A minibinder for a Sphingobacterium DUF1572 protein

A surface that mixes carboxylates and amides with nonpolar patches posed a chemical problem: a binder had to cover the greasy parts while compensating the polar groups for any water it displaced. The surface belonged to a DUF1572 domain-containing protein from an unclassified Sphingobacterium.

Target sequence: MEKCEFMASRFREVYLSGTWIANTNYQDQLQQINWQIASTQIADLNTIAAIVYHINYYLQGILEGLEDGQFTIQDKFSFDVPEIVEDREWQILVHVFLDNAEKFAQTIERFDESKLEETFFEERFGNYWRNIEGVIEHGYYHLGQIVLIRKLIAADH

Starting minibinder, 85 residues: GKVLLSKEEIEELEAEFKEKMNELKTGKGTKDTRKRAAQIAVKLVHKSEPSLIVKFQNLGIRLINVALRTGLYTKEEGKKFLRSL

Modelled complex:
């Protein structure tokens, strides 16, 4: 209970509301990024939109699996983002991402502590603790990429 | 005319969408399954009160994810569908 609430607080720190660890979070960054910045490709890097889609792909996959018992995501499709060509499309992705992040945080904080030791869908994935920690760590990894890409685009304009 | 769906209509469409998504996720879905799921998502987005729009756009993004990985959408089809949400 306390452990699950703490994990949810750490998730909220990177995704929604925190400024202590990274000086920013996904909500803060995504509210400042328009569709043109989000769809700008620098060299062979993923666009910001592709990264957001990628993270949302995992958040949605986990939430769906918890709802219906079927965890069917595959890494090779995680960056298969539809092309973003106007602001409305970008805002849909951002709003869905932030909605899923909020749902994910609420779901984790309501787990009974014993849930953390349960198998995360399949034995090869390990337990819930490992995978929730992974979502948090993966979040920081890509947040750094988004901030860097945003700054590179701003310097070039 | 009637612009918004009733609570009961929304619940029925959500249940049907869940059924279609289960079919798609378990490999039992067809192009007709995906087409119906897409029609439901679009209807929910455009015929619901504003407080529910993001929830139903979320269902649309879930459909895109499943349809791309199962080959029932190309990237171009996913783009067109995203545009319709």
């Amino acid at each position: 209970m306390e452990k699950c609430e703490f994990m949810a607080s750490r998730f909220r720190e990177v995704y929604l509301s925190g400024t202590w660890i990274a000086n920013t979070n996904y909500q803060d960054q995504l509210q400042q990024i328009n569709w043109q910045i989000a769809s700008t490709q620098i060299a062979d890097l993923n666009t910001i939109a592709a990264i957001v889609y990628h993270i949302n792909y995992y958040l949605q996959g986990i939430l769906e699996g918890l709802e219906d018992g079927q965890f069917t995501i595959q890494d090779k499709f995680s960056f298969d983002v539809p092309e973003i060509v106007e602001d409305r499309e970008w805002q849909i992705l951002v709003h869905v991402f932030l909605d899923n992040a909020e749902k994910f945080a609420q779901t984790i904080e309501r787990f009974d502590e014993s849930k953390l030791e349960e198998t995360f869908f399949e034995e090869r994935f390990g337990n819930y603790w490992r995978n929730i920690e992974g979502v948090i760590e993966h979040g920081y990894y890509h947040l750094g990429q988004i901030v860097l890409i945003r700054k590179l685009i701003a310097a070039d304009h | 005319g009637k612009v918004l769906l009733s609570k009961e209509e929304i619940e029925e469409l959500e249940a049907e969408f869940k059924e279609k998504m289960n079919e798609l996720k378990t490999g039992k879905g067809t192009k007709d399954t995906r087409k119906r799921a897409a029609q439901i998502a679009v209807k929910l987005v455009h015929k619901s009160e504003p407080s529910l729009i993001v929830k139903f756009q979320n269902l649309g993004i879930r459909l895109i994810n499943v349809a791309l990985r199962t080959g029932l959408y190309t990237k171009e089809e996913g783009k067109k569908f995203l545009r319709s949400l």

All structures and binding outcomes here were predicted, not measured.

The binder's third helix supplied most of the contacts, stretching from target His95 and Asp99 past Gln60 and Glu64 to the loop carrying Phe77 and Asp80. Its fourth helix lay near target Pro82 and Glu89, and its first reached target Asp68 and Gln70. Each step changed the parent sequence, meaning the best binder so far, and only improvements were carried forward.

In step 1, the Arg62→Ala and Lys79→Leu variant was predicted to be strongly detrimental. Binder Arg62, on the third helix, had formed salt bridges with target Glu64 and Glu67, and Lys79, on the fourth, with target Glu83. No reliable binding mode emerged, plausibly because this acidic surface needed one or both positive charges.

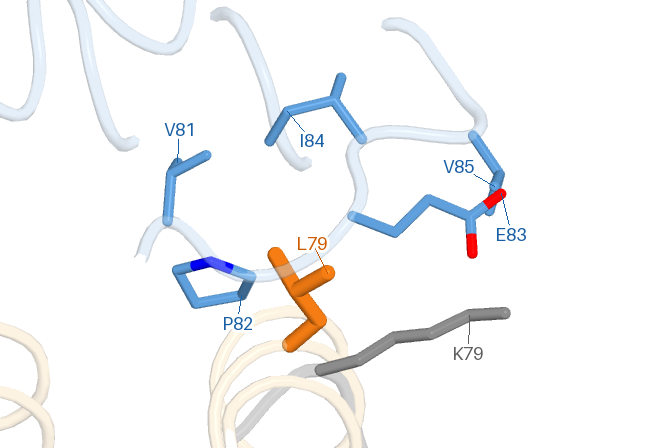
Lys79→Leu overlaid on the parent's pose near target Glu83 and Val85, with the old side chain gray, the new one orange and target residues blue. Dashes in these pictures mark polar contacts in a single prediction; only those that persist from model to model count as bonds in the text.

In step 2, Val54→Ala made the modelled interaction much weaker. This third-helix valine had rested against target His95 and Asp99, and with alanine the binder could not be placed with confidence. Since it changed alone, the valine's small, branched surface seemed to provide important packing.

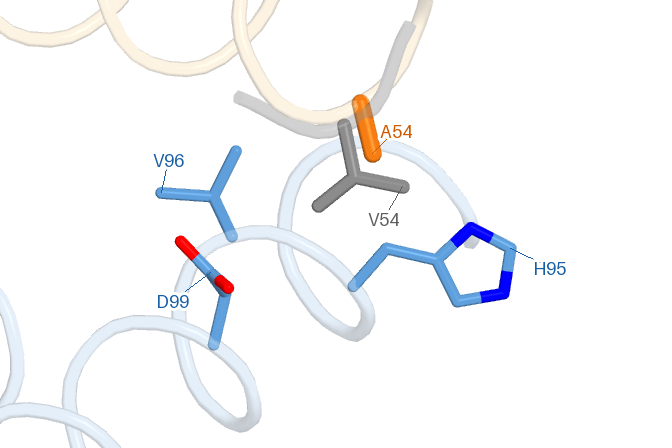
Val54→Ala beside target His95, Val96 and Asp99.

The outcome of step 3, Arg62→Phe with Arg83→Gly, was a large loss of predicted binding. Both arginines had paired with target glutamates, Arg83 reaching Glu89 from the fourth helix. Neither replacement carried a charge, and glycine may also have loosened the helix, but the complex was too uncertain to show what mattered.

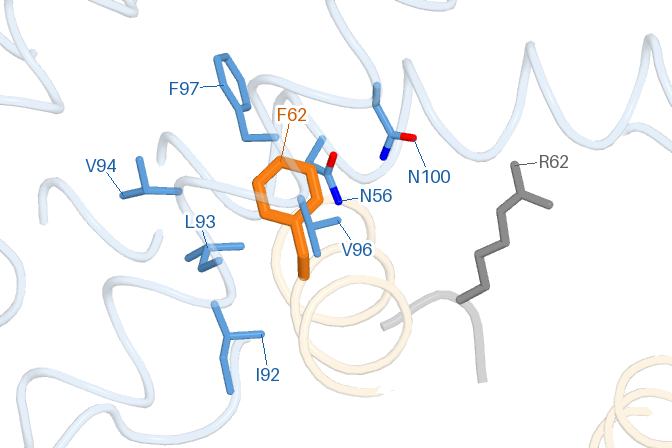
Arg62→Phe overlaid on the parent's pose, with target Asn56, Val96 and Asn100.

In step 4, Gly78→Ala made the design a much better predicted binder. The fourth-helix glycine had only grazed target Pro82, whereas alanine settled against its ring. The added methyl probably filled a small gap and steadied the helix, outweighing binder Lys79's lost contact with target Val85. Ala78 entered the parent sequence.

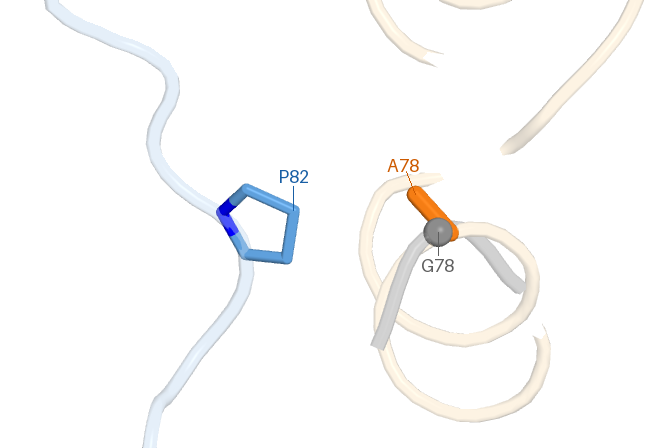
Gly78→Ala beside target Pro82.

Step 5's Ala78→Val variant was computed to be detrimental. Valine still met target Pro82, but binder Lys75 no longer lay against target Asp80. The space apparently suited a single methyl, with a branched side chain perhaps nudging the helix away.

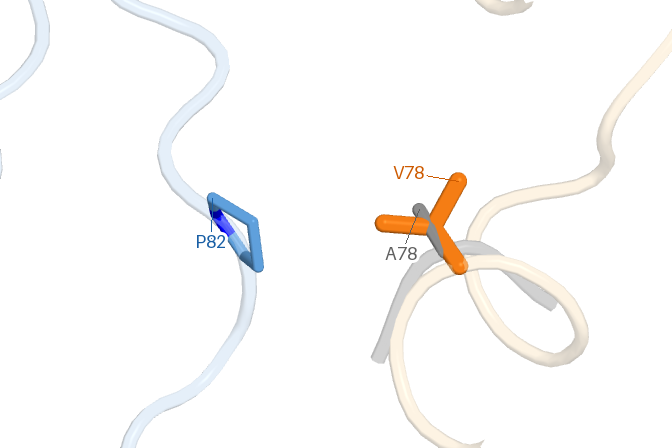
Ala78→Val beside target Pro82.

In step 6, Ile61→Gln and Leu82→Met made the predicted interaction far weaker. On the third helix, Gln61 kept isoleucine's contact with target Val96, while on the fourth, Met82 lost leucine's contact with target Ile92. Placing an amide against a nonpolar patch was a likely cost, though the two changes were not separated.

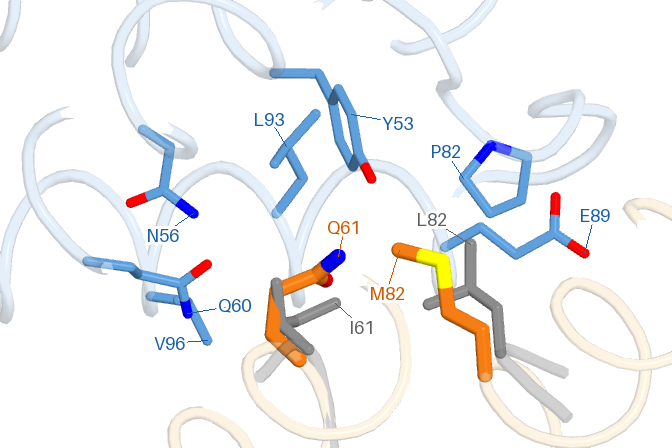
Ile61→Gln and Leu82→Met among target Pro82, Glu89, Leu93 and Val96.

Step 7, Ala78→Val with Leu82→Arg, brought a large loss of modelled binding. Binder Arg82 traded leucine's packing for a salt bridge to target Glu89 and hydrogen bonds to the target backbone at Pro82 and Glu83, and several contacts elsewhere disappeared. The result was worse than Ala78→Val alone, suggesting that the new polar bonds did not repay the lost packing.

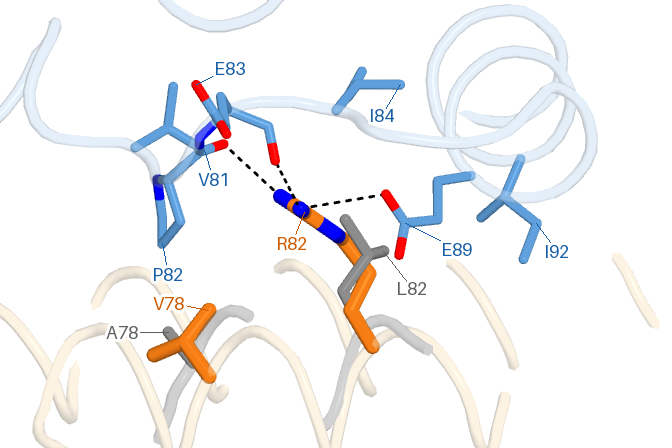
Leu82→Arg and Ala78→Val near target Pro82, Glu83, Glu89 and Ile92.

In step 8, Ile53→Ala and Lys79→Ala gave a better predicted binder, and both joined the parent sequence. Binder position 53, on the third helix, had no consistent target contact before or after. Ala79 still touched target Glu83 but gave up the salt bridge, and binder Lys75 lost its own to target Asp80. The contacts did not explain the gain.

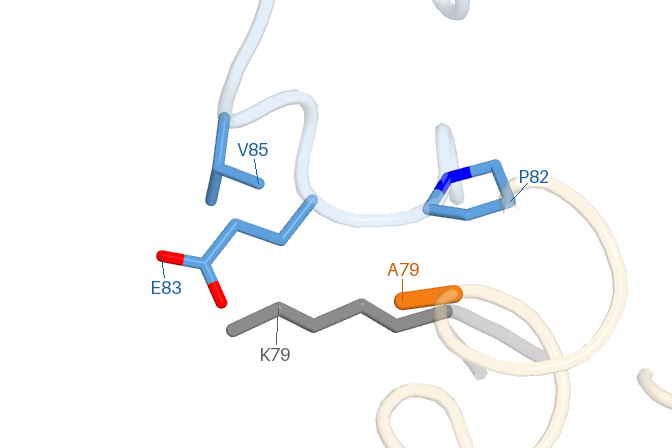
Lys79→Ala near target Pro82, Glu83 and Val85.

The step 9 variant, Lys25→His, Arg62→His and Ala79→Asn, was predicted to be very damaging. First-helix Lys25 had formed salt bridges with target Glu64 and Asp68, and these vanished along with those of binder Arg62. Histidine, shorter and mostly neutral, probably served this acidic cluster poorly. A new hydrogen bond from Asn79 to the backbone of target Glu83 did not rescue the variant.

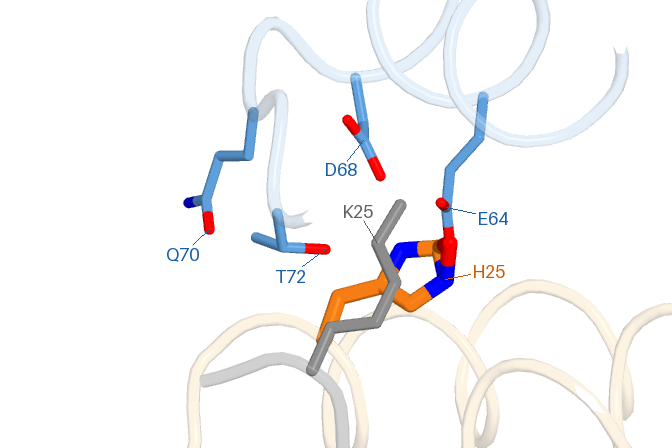
Lys25→His near target Glu64, Asp68, Gln70 and Thr72.

In step 10, His46→Asn, Arg62→Gln and Leu68→Phe greatly weakened the computed interaction. Second-helix position 46 lost a marginal contact with target Arg88, and third-helix Phe68 leaned against target Asp80. Binder Gln62 kept the packing against target Gln60 and Glu64 without the salt bridges, again hinting that shape alone was insufficient there.

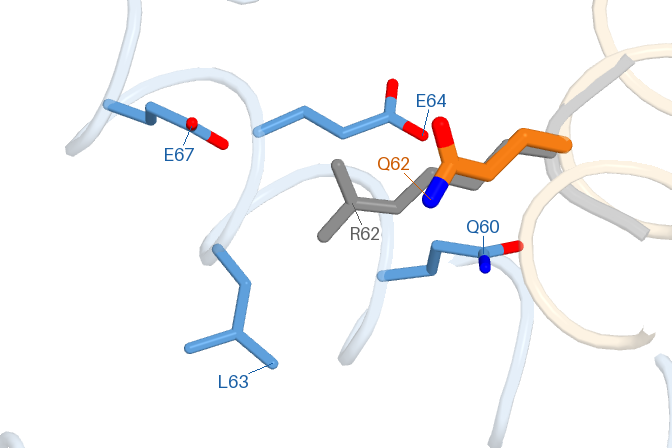
Arg62→Gln near target Gln60, Glu64 and Glu67.

The outcome of step 11, Asn65→Ala, Leu68→Arg and Arg69→Gln, was a gain in predicted binding, and all three third-helix changes entered the parent sequence. Arg68 formed a salt bridge with target Asp80, which leucine had only brushed. Gln69 kept a hydrogen bond to the backbone of target Thr72 and added one to target Tyr57. Ala65 stayed against that tyrosine but gave up hydrogen bonds to target Tyr53 and Gln60. Elsewhere, binder Lys18 took over target Glu67 from Arg62, which gained a hydrogen bond to target Thr72. Better placement of positive charge may have helped, but no single change could be credited.

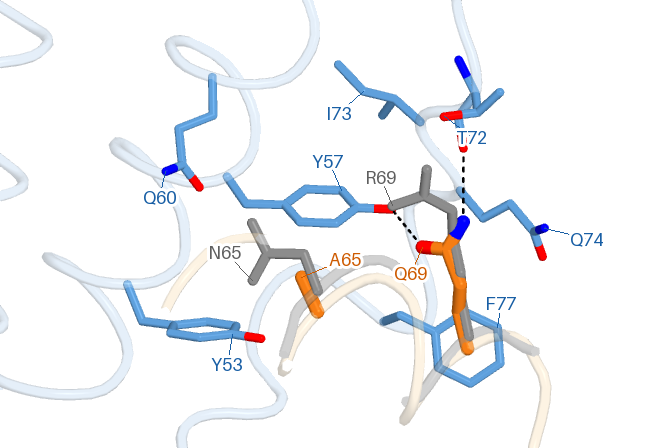
Arg69→Gln and Asn65→Ala among target Tyr53, Tyr57, Gln60, Thr72 and Phe77.

Step 12's variant, Lys35→Asp, Val54→Thr and Arg68→Lys, was detrimental in the prediction. Second-helix position 35 stayed off the interface, and Lys68 preserved the salt bridge to target Asp80. Thr54 lost valine's contact with target Val96, so a hydroxyl in place of a methyl was one plausible cause, consistent with step 2.

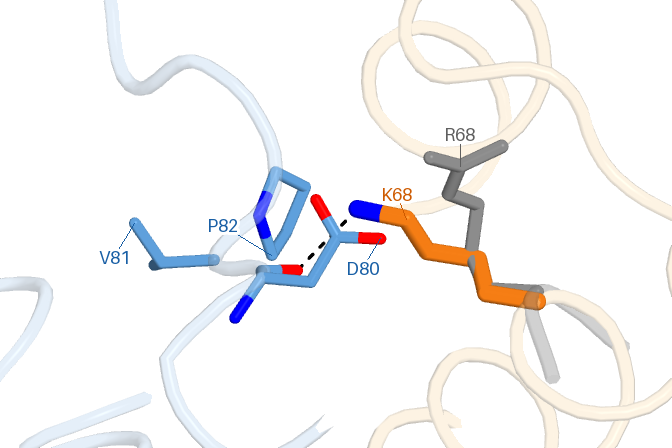
Arg68→Lys beside target Asp80, Val81 and Pro82.

In step 13, Gln69→Ile and Leu82→Arg made the modelled interaction much weaker. The binder shifted to a different pose, with Ile69 against target Pro82, Ile84 and Leu93, and Arg82 without a steady partner. Losing both glutamine's hydrogen bonds and leucine's packing may have undone the earlier arrangement.

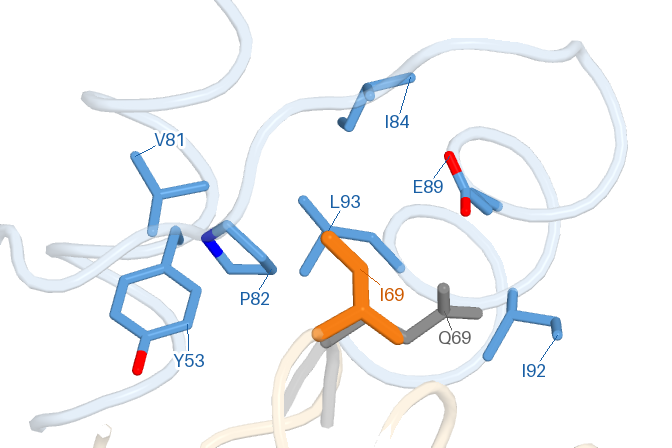
Gln69→Ile near target Pro82, Ile84 and Leu93, with the parent overlaid on the variant's pose.

Step 14, Arg62→Lys with Arg68→Lys, resulted in a loss of predicted binding. The lysines kept the salt bridges to target Glu64 and Asp80, but binder position 62 lost its hydrogen bond to target Thr72. Arginine's broad guanidinium group apparently offered more than charge at one or both positions. Arg68→Lys, shared with step 12, could have contributed to both losses.

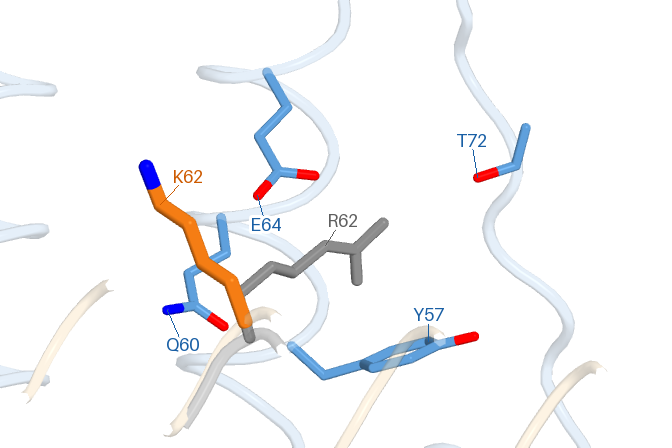
Arg62→Lys near target Tyr57, Gln60, Glu64 and Thr72.

In step 15, Val54→Met, Ile61→Gln and Arg62→Val produced a far poorer predicted binder. The changes altered both nonpolar residues lying against target Val96 and removed a charged partner of target Glu64. No trustworthy complex remained from which to apportion blame.

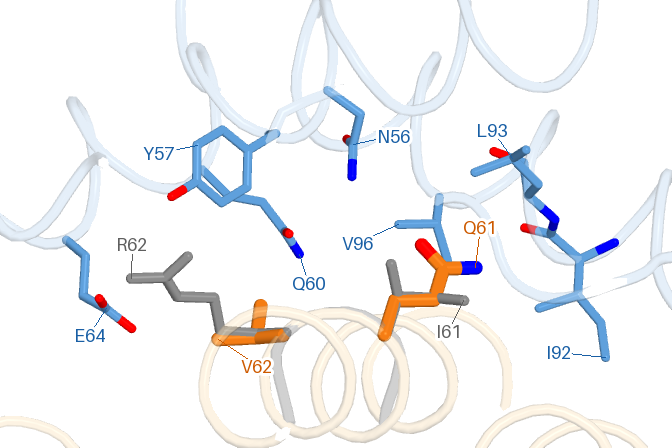
Ile61→Gln and Arg62→Val overlaid on the parent's pose near target Gln60, Glu64, Ile92 and Val96.

The step 16 variant, Asn58→Leu with Leu82→Met, was computed to be inconsequential and was not kept. Third-helix Leu58 stayed against target Val96 but lost asparagine's hydrogen bonds to target Gln60, Asp99 and Asn100, while Met82 still touched target Pro82. Those bonds may have been worth little more than the bonds to water they replaced. The tolerance of methionine here also pointed toward Ile61→Gln as the trouble in step 6.

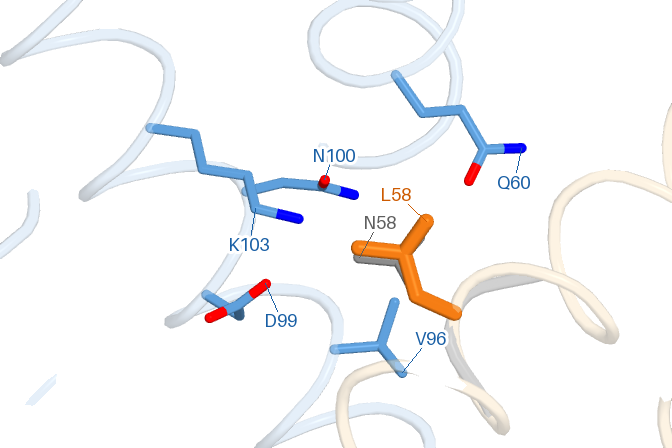
Asn58→Leu among target Gln60, Val96, Asp99 and Asn100.

In step 17, Arg62→Tyr and Arg83→Lys made the predicted interaction far weaker. Binder Arg83 had met target Arg88 through a backbone hydrogen bond and rested on target Glu89, roles that lysine could in principle fill. Tyrosine could not replace the salt bridge to target Glu64, making it the likelier culprit, although the variant's placement was too uncertain to confirm this.

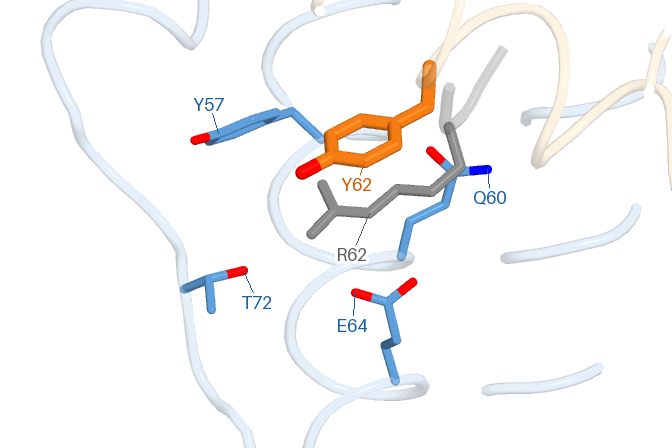
Arg62→Tyr overlaid on the parent's pose near target Gln60, Glu64 and Thr72.

The outcome of step 18, Lys18→Leu, Asn58→Asp and Ala65→Val, was no real change in predicted binding, so the parent sequence stood. First-helix position 18 lost its salt bridge to target Glu67, and binder Arg62 switched to that glutamate from Glu64, perhaps compensating. Asp58 retained hydrogen bonds to target Gln60 and Asn100, and Val65 still lay against target Tyr57.

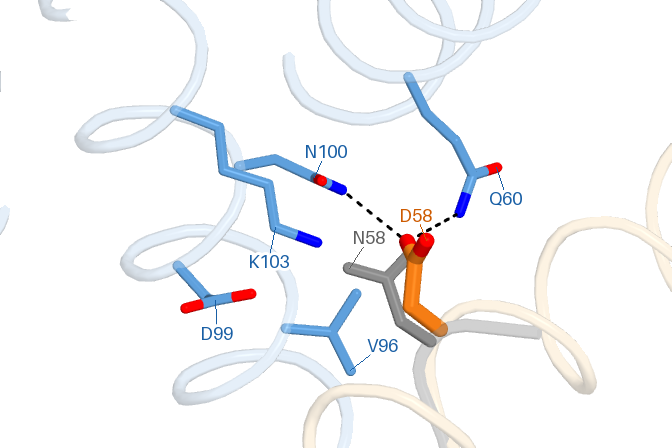
Asn58→Asp among target Gln60, Val96, Asp99 and Asn100.

The best design was therefore the one from step 11, carrying Ile53→Ala, Asn65→Ala, Leu68→Arg, Arg69→Gln, Gly78→Ala and Lys79→Ala. It was predicted to bind far better than the start, with a confidently modelled interface.

Final sequence: GKVLLSKEEIEELEAEFKEKMNELKTGKGTKDTRKRAAQIAVKLVHKSEPSLAVKFQNLGIRLIAVARQTGLYTKEEAAKFLRSL

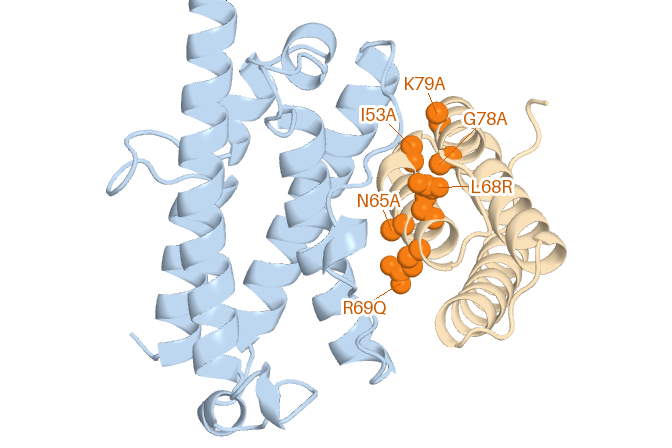
The final complex, with the target pale blue, the binder pale orange and side chains that differ from the start as orange spheres.

The predictions favored a binder whose third helix carried the interface, with nonpolar Val54 and Ile61 covering the patch around target Val96 and Arg62 facing the acidic cluster at target Glu64. Every variant lacking Arg62 fared worse, although it was never changed alone. Further along, they favored Ala65, Arg68 and Gln69 as a set, supplying packing on target Tyr57, a positive charge for target Asp80 and hydrogen bonds to target Tyr57 and Thr72. On the fourth helix, they preferred alanine to glycine or valine at position 78, and a nonpolar side chain at position 82. The binder's Asn58 hydrogen bonds and Lys79 salt bridge appeared dispensable. The changes to avoid, on this computed evidence, were shrinking binder position 54 or putting arginine at 82, and probably replacing Arg62, swapping Arg68 for lysine, or making 54 or 61 polar.